The target is GTP-dependent dephospho-CoA kinase from Caldisphaera.

Target sequence: MKFVGLTLPENVRYDFSQPRGRVISGELKSYIESREWNFVICVGDVVTYYCLKANRKPDIIIIDGKTLRSKEGFSFDSNPIDYNLIKIKNPPGMLTYDNIDLLCNILKSKNKEKILIYVDGEEDLLALPTLSCAQDNSLVIYGIPNKGAALVNVNNYIRRELQNKILVLKPGIIETK

Starting binder sequence: SLVDEIISIVVNGSTMDDAGRAYVLMKKASREELEEILRYLKSLGSDNDFIKINMIVIERLLQ

The predicted pose of the binder on its target:
């Protein structure tokens, strides 16, 4: 199987992991409910666990499922959140072009179906295309290692900043046998 | 045409979305179409990094 996309060297990964918005630890409910967001997107298992405690449910959830399944018996087995499931592969250290296109089409859609993206591989990198493609007045929430969650109200400044950062990424191909 | 569409995205684009859209179309292109696109992009002699990134993708697809 061939994966083609943008590769993230380790030194560039650190720069991309820096928060682009307010960072909080603990519950996200009051922030999610603080106003009427166009989209609410949650990236990461732990972030999603806390996002789902809000009365306003996220529109898009991006997880690998490993932490969420093992944490205090949390389960998606009964589809209690009524989300449409999409399964993708995203190799470590890469943002595949196919996954970027898929996610950006979802985020630009006028149809606000609730979507759960289950990632085989590295899901936290998908915060980058999410921030790049989400519409204005979208709330993107993603994990910052050892600091909590970053909360971003998407606007043109954020999108432009990420446009500049694509220039330091390298196209790559990964083949699996 | 598919050739014109890919060239338009590569020359005018700058975002991750643009790169993803271009690649999805490149996968539909024939070898001859990809070679035509690559020749055109090379002829521009551009220093634009987004164009250069996409030329690398096309070169890899032709290998």
């Amino acid at each position: 199987m061939k994966f083609v996309g943008l590769t993230l060297p380790e030194n560039v990964r650190y720069d991309f992991s820096q928060p682009r918005g307010r960072v909080i630890s603990g519950e996200l409910k009051s922030y999610i409910e603080s106003r009427e967001w166009n989209f609410v997107i949650c990236v990461g298992d732990v972030v999603t666990y806390y996002c789902l405690k809000a009365n306003r449910k996220p529109d898009i959830i991006i997880i690998d499922g490993k932490t969420l399944r093992s944490k205090e018996g949390f389960s998606f087995d009964s589809n209690p959140i009524d989300y449409n499931l999409i399964k993708i592969k995203n190799p470590p250290g890469m943002l595949t072009y196919d996954n970027i296109d898929l996610l950006c089409n979802i985020l630009k859609s006028k149809n606000k179906e609730k979507i759960l993206i289950y990632v085989d591989g590295e899901e936290d990198l998908l915060a980058l295309p999410t921030l790049s493609c989400a519409q204005d007045n979208s709330l993107v929430i993603y994990g910052i290692p050892n600091k909590g969650a970053a909360l971003v109200n998407v606007n043109n400044y954020i999108r432009r900043e990420l446009q500049n950062k694509i220039l330091v990424l390298k196209p790559g191909i990964i083949e699996t046998k | 045409s598919l050739v014109d569409e890919i060239i338009s995205i590569v020359v005018n684009g700058s975002t991750m979305d643009d790169a993803g859209r271009a690649y999805v179309l490149m996968k539909k292109a024939s070898r001859e179409e990809l070679e035509e696109i690559l020749r055109y992009l090379k002829s521009l002699g551009s220093d634009n990094d987004f164009i250069k990134i996409n030329m690398i993708v096309i070169e890899r697809l032709l290998q």

All structures and binding outcomes here are computed predictions, not measurements.

The binder's Met16→Arg variant is predicted to bind the target far worse than the starting design, which serves as the reference. Met16, on the binder's second helix, nestles among the target's Leu95, Ile100, Leu128, Pro129 and Ile166. With arginine there, no reliable bound arrangement emerges. The likely reason is that a charged group must shed water to enter this hydrocarbon pocket and finds little to compensate. Methionine stays.

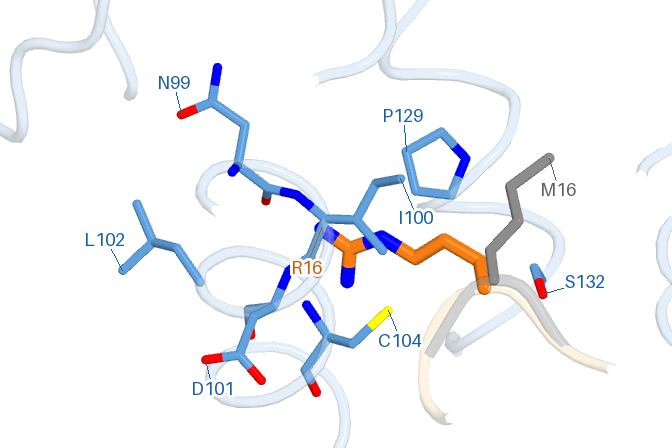
Met16→Arg laid onto the reference pose, with the old side chain gray, the new one orange and target residues, including Ile100, Pro129 and Ser132, blue. The close-ups each come from a single predicted structure, whose polar contacts are dashed; only those that persist from model to model count as bonds in the text.

Put simply, Ile53→Asp is expected to make this binder stick far less tightly. Ile53, on the binder's fourth helix, rests against the target's Pro171, and the variant cannot be placed on the target with confidence. Trading a hydrocarbon for a carboxylate changes the chemistry of that contact, but without a dependable structure the cause of the loss remains open. The reference is unchanged.

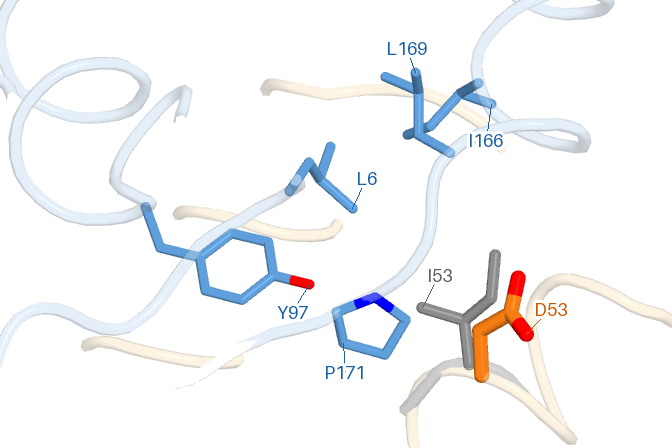
Ile53→Asp laid onto the reference pose, near target residues Tyr97, Leu169 and Pro171.

The Asp17→Glu/Ile53→Asp variant is set against the reference, and its predicted binding is far superior. On the second helix, Glu17 retains aspartate's contacts with target Cys104 and Cys133 and its salt bridge to Lys108, but escapes the close approach to the like-charged Asp101. Binder Asp53 still meets target Pro171 and adds a salt bridge to Lys170, while binder Met16 gains contact with target Ser132.

Since Ile53→Asp alone is harmful, the longer acid at position 17 makes the difference in this pairing, perhaps by easing repulsion so that both helices can settle. Its effect without Asp53 is not isolated here. Both mutations enter the new reference.

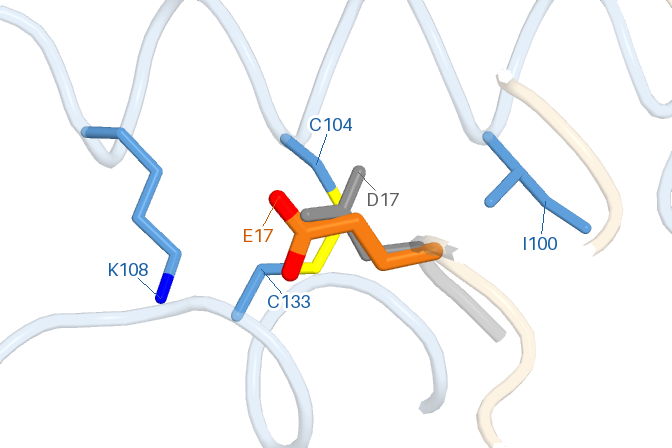
Asp17→Glu with target residues Ile100, Cys104, Lys108 and Cys133.

With Tyr23→Trp on the binder, predicted affinity increases relative to the reference. Either aromatic ring at this second-helix position lies against the target's Val4 and Tyr97, but tryptophan also forms a hydrogen bond to Asp98. The indole offers a broad nonpolar face and an NH donor, a combination that plausibly suits this partly greasy, partly acidic patch. Trp23 is carried forward.

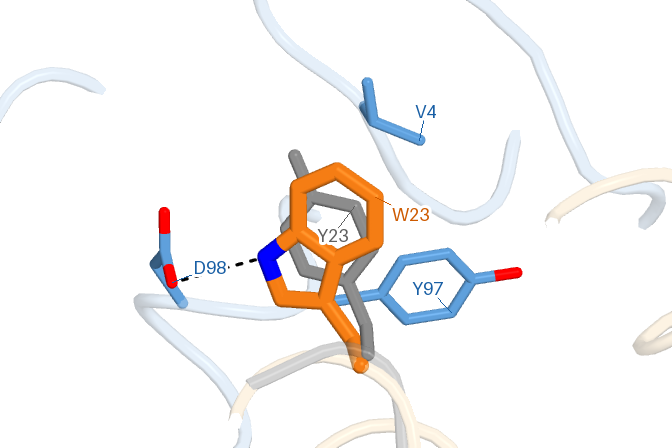
Tyr23→Trp with target residues Val4, Tyr97 and Asp98.

For Val57→Asp against the reference, the computed outcome is strongly negative for binding. Val57, on the fourth helix, sits against the target's Pro171, whereas the variant has no well-defined bound position. A proline ring offers nothing to satisfy a carboxylate, so the mutation probably replaces a useful nonpolar contact with a poorly solvated charge. Valine is retained.

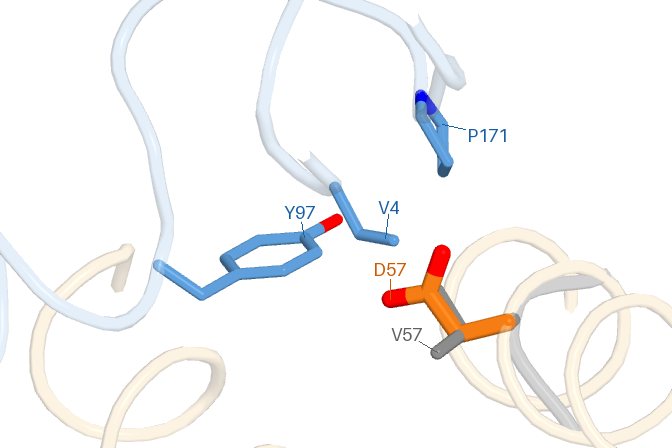
Val57→Asp laid onto the reference pose, near target residues Val4, Tyr97 and Pro171.

The Glu17→Met variant is predicted to bind the target far worse. Binder Glu17 lies along target Cys104, Lys108 and Cys133 and pairs with the lysine's charge. Methionine has similar reach and might suit the cysteines, but it cannot form a salt bridge, and no trustworthy complex results. Length alone appears insufficient, and glutamate stays.

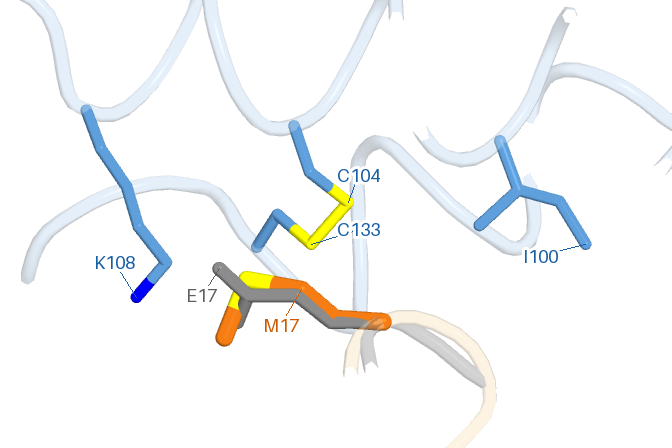
Glu17→Met laid onto the reference pose, near target residues Cys104, Lys108 and Cys133.

In the prediction, Gly20→Val makes this binder stick much less tightly. Gly20, on the second helix, only grazes the target's Tyr97 and Asp101. Valine presses against both and against Ile100, but the binder shifts: its Met16 loses target Leu128 and Pro129, and its Ser14 backbone loses a hydrogen bond to target Gln163. The added bulk seems to act as a wedge, gaining local contact at the expense of the wider fit. Glycine is kept.

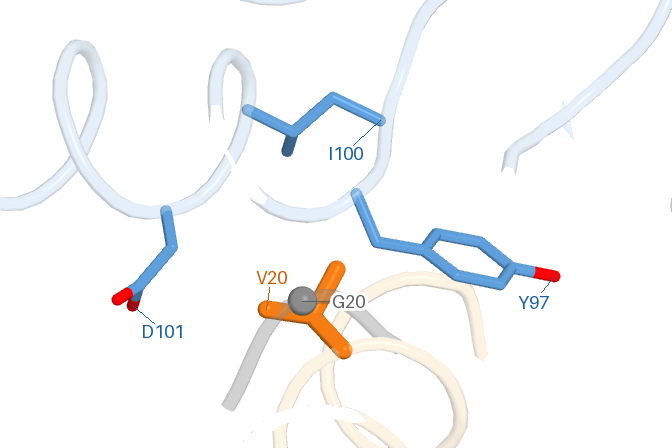
Gly20→Val with target residues Tyr97, Ile100 and Asp101.

Set against the reference, the Trp23→Tyr/Glu35→Lys variant shows inferior modelled binding. Tyrosine preserves the packing against target Val4 and Tyr97 but gives up the hydrogen bond to Asp98, while binder Met16 picks up target Leu6. Position 35, on the third helix, has no persistent contact with the target in either form. The decline agrees with the earlier advantage of tryptophan, although the charge reversal may contribute. Neither mutation is adopted.

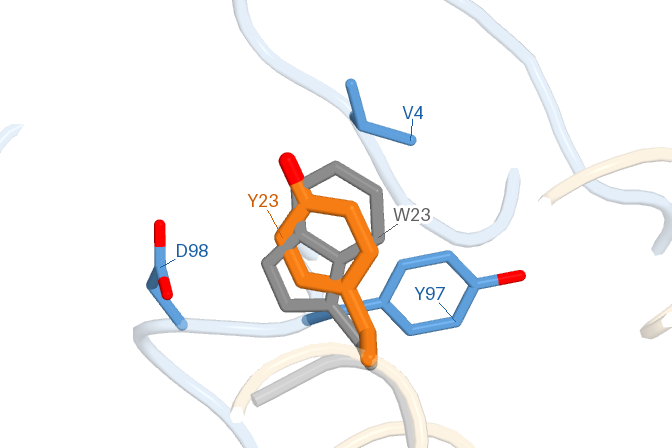
Trp23→Tyr with target residues Val4, Tyr97 and Asp98.

With Arg21→Gln on the binder, computed affinity falls sharply relative to the reference. Both side chains at this second-helix position merely brush the target's Asp101, so direct contacts do not explain the size of the loss. One possibility is that a positive charge helps near this acidic residue, since electrostatic attraction does not require close packing. Arg21 remains.

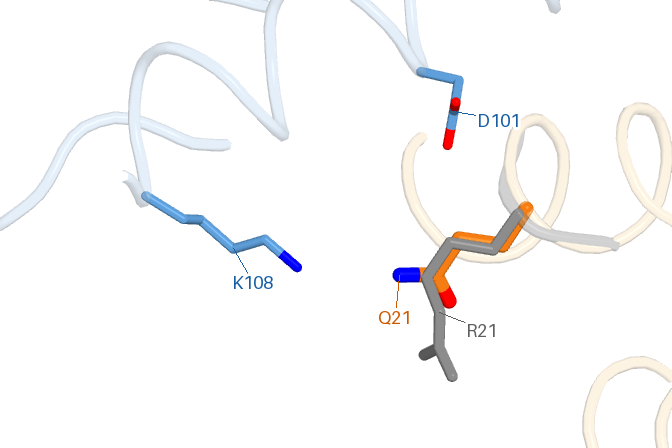
Arg21→Gln with target residues Asp101 and Lys108.

The computed comparison of Asp53→Ile with the reference comes out strongly negative for binding. Both residues touch target Pro171, but with isoleucine the binder's Ser14 backbone loses its hydrogen bond to target Gln163. The salt bridge to Lys170 seen earlier is not evident in this reference, so its loss is an uncertain explanation. Aspartate, harmful in the starting design, is preferred here and stays: a residue's value can depend on the rest of the binder.

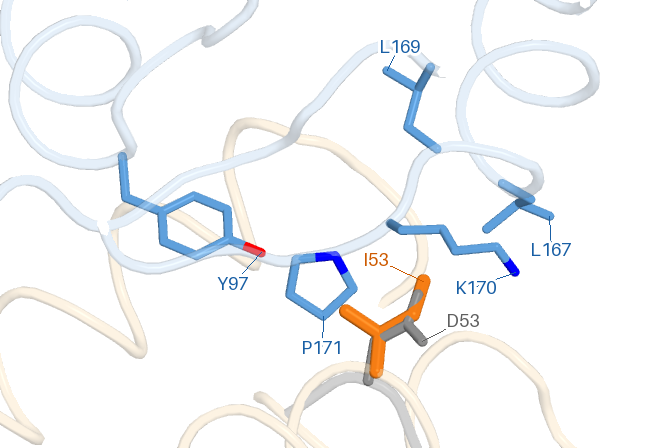
Asp53→Ile with target residues including Leu169, Lys170 and Pro171.

The Glu17→Arg variant is expected to bind the target far worse. Glutamate's salt bridge to target Lys108 and its packing against Cys104 and Cys133 give way to an uncertain bound arrangement. Arginine would bring a larger, positive group next to the lysine, presumably turning attraction into repulsion. The reference keeps Glu17.

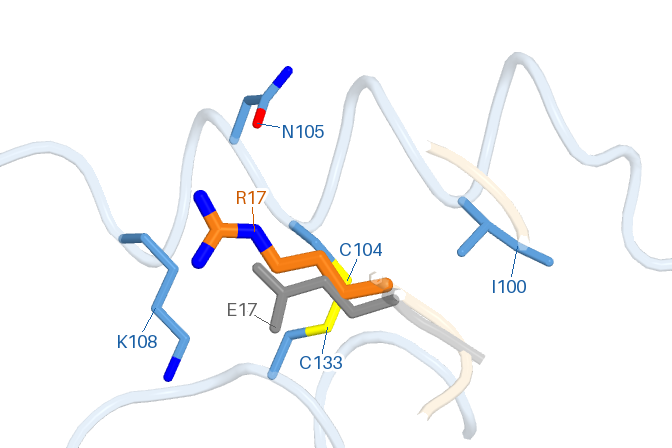
Glu17→Arg with target residues including Cys104, Asn105, Lys108 and Cys133.

Put simply, Trp23→Tyr/Glu33→Gln is predicted to leave this binder sticking about as before. Tyrosine again meets target Val4 and Tyr97 without the hydrogen bond to Asp98, and position 33, on the third helix, makes no lasting target contact before or after. The contacts do not explain why this pair fares differently from Trp23→Tyr/Glu35→Lys. Tryptophan's advantage may be modest or may be offset by the accompanying mutation. The reference stands.

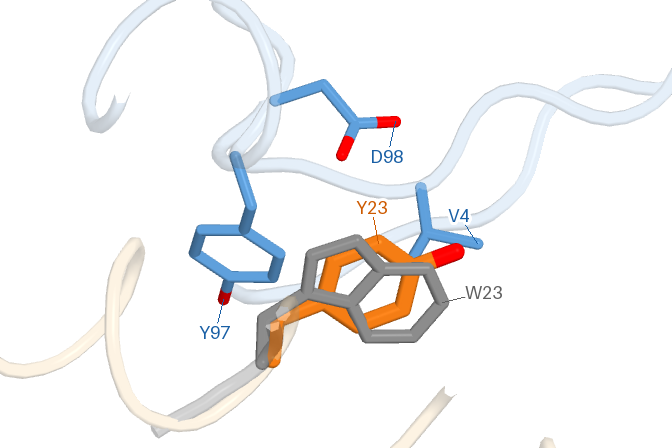
Trp23→Tyr beside target residues Val4, Tyr97 and Asp98.

When the Trp23→Ile variant is set against the reference, its predicted binding is far inferior. Tryptophan spans target Val4 and Tyr97 and bonds to Asp98, whereas the isoleucine variant finds no convincing placement. Tyrosine also lacks that hydrogen bond yet is much better tolerated, which suggests that a broad aromatic surface matters more than the bond or hydrophobicity alone. Trp23 stays.

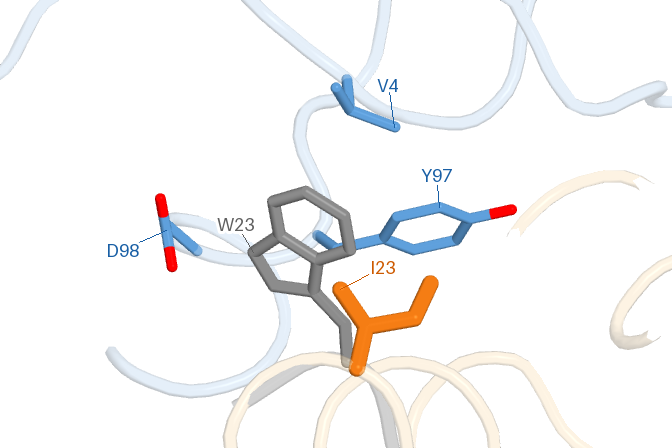
Trp23→Ile laid onto the reference pose, near target residues Val4, Tyr97 and Asp98.

With Arg21→Lys on the binder, modelled affinity roughly matches the reference. Lysine, like arginine, makes only glancing contact with target Asp101. Taken with the large loss for neutral glutamine, this points to positive charge as the useful property, with the shape of the charged group mattering less. Arginine is retained.

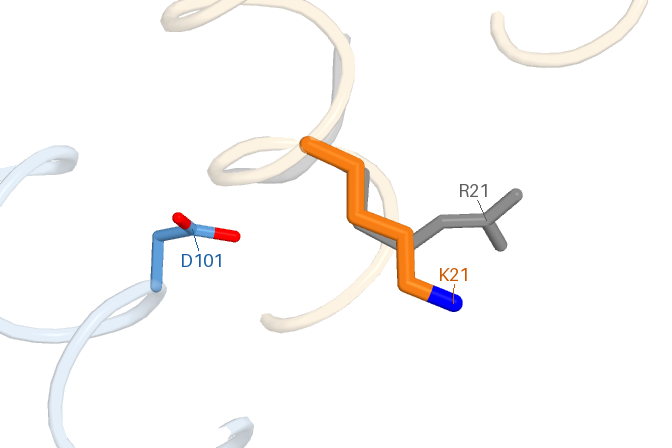
Arg21→Lys with target residue Asp101.

For Ser14→Tyr against the reference, the computed outcome is essentially flat for binding. Ser14, in a binder loop, hydrogen-bonds through its backbone to target Gln163, while tyrosine only skims that residue. The bond therefore seems dispensable here, and its disappearance in other variants may be a sign of altered fit more than a cause of their decline. Serine remains.

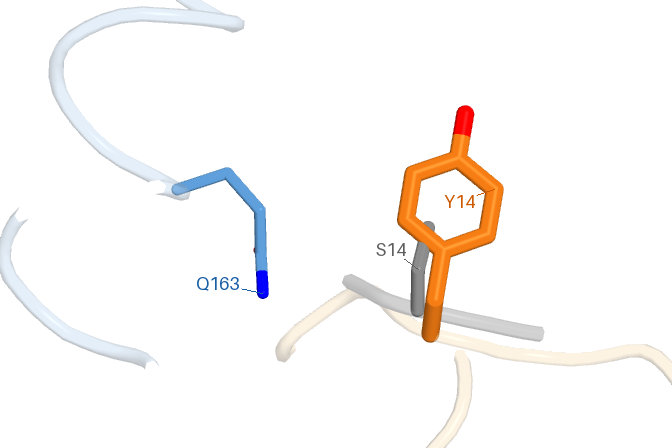
Ser14→Tyr with target residue Gln163.

The Asp53→Ala variant is predicted to bind the target far worse. Alanine still reaches target Pro171, and the hydrogen bond between binder Ser14 and target Gln163 again disappears. Both a small and a larger nonpolar residue thus fall short of aspartate in this background. Attraction to the target's nearby Lys170 is a plausible reason, though the contacts do not establish it. Asp53 is kept.

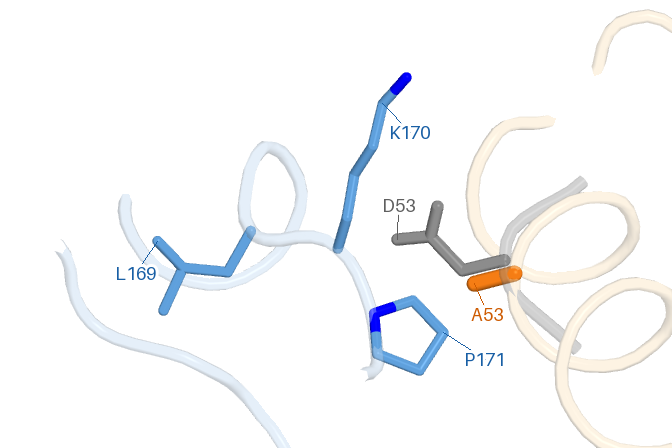
Asp53→Ala with target residues Leu169, Lys170 and Pro171.

As modelled, Thr15→Ser/Glu17→Tyr makes this binder stick far less tightly. In the reference, the loop residue Thr15 has only marginal contact with target Gln163, while Glu17 pairs with target Lys108 beside the two cysteines. The variant yields no dependable complex. Loss of the acid is the likelier cause, given the methionine and arginine results, but the two mutations are not separated. Neither is carried forward.

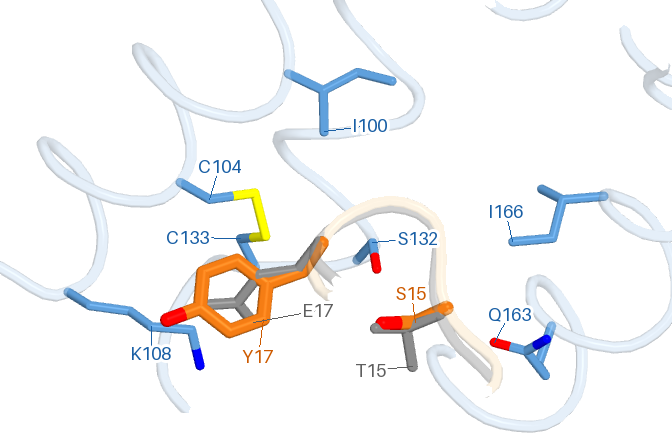
Thr15→Ser/Glu17→Tyr laid onto the reference pose, near target residues Cys104, Lys108, Cys133 and Gln163.

The Arg60→Met variant is set against the reference, and its predicted binding is superior. On the fourth helix, Arg60 leans on target Ile173, whereas methionine settles against Pro171 and Gly172. A flexible, uncharged side chain probably fits this stretch of strand at a lower cost in lost hydration. Met60 is adopted.

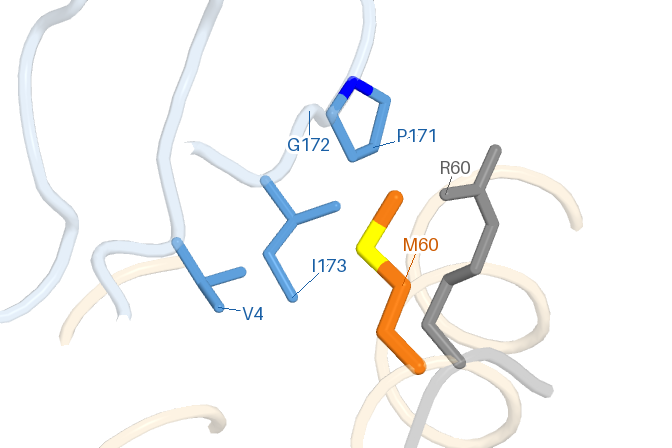
Arg60→Met with target residues Val4, Pro171, Gly172 and Ile173.

The best design of the series carries Asp17→Glu/Tyr23→Trp/Ile53→Asp/Arg60→Met. It is predicted to bind far better than the starting design, and its interface is modelled with confidence.

Final binder sequence: SLVDEIISIVVNGSTMEDAGRAWVLMKKASREELEEILRYLKSLGSDNDFIKDNMIVIEMLLQ

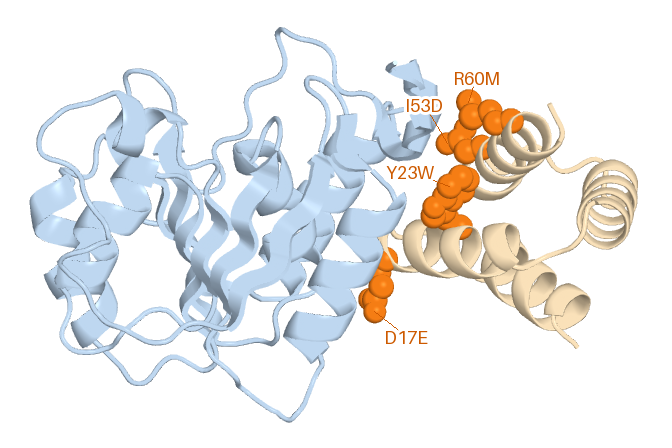
The final complex, with the target pale blue, the binder pale orange and the side chains that differ from the start as orange spheres.

The predictions favor a binder that covers this target's nonpolar patches with two helices and matches the charges around them. On the second helix, Met16 fills the hydrophobic pocket around target Leu95, Ile100 and Leu128, and Glu17 supplies an acid that pairs with target Lys108 while staying clear of Asp101. Binder position 20 is best left as glycine, position 21 prefers arginine or lysine, and position 23 calls for an aromatic ring against target Val4 and Tyr97, preferably tryptophan with its hydrogen bond to Asp98. Binder Ala19, Val24 and Lys27 contact target Tyr97, Asp101 and Asp98 respectively, though no variant tests them.

On the fourth helix, the predictions favor nonpolar Val57 and Met60 around target Pro171, and Asp53 near target Lys170, the last only in designs that also carry Glu17. They disfavor a positive charge at binder position 16, loss of the acid at 17, bulk at 20, loss of the positive charge at 21, a smaller aliphatic residue at 23 and an acid at 57.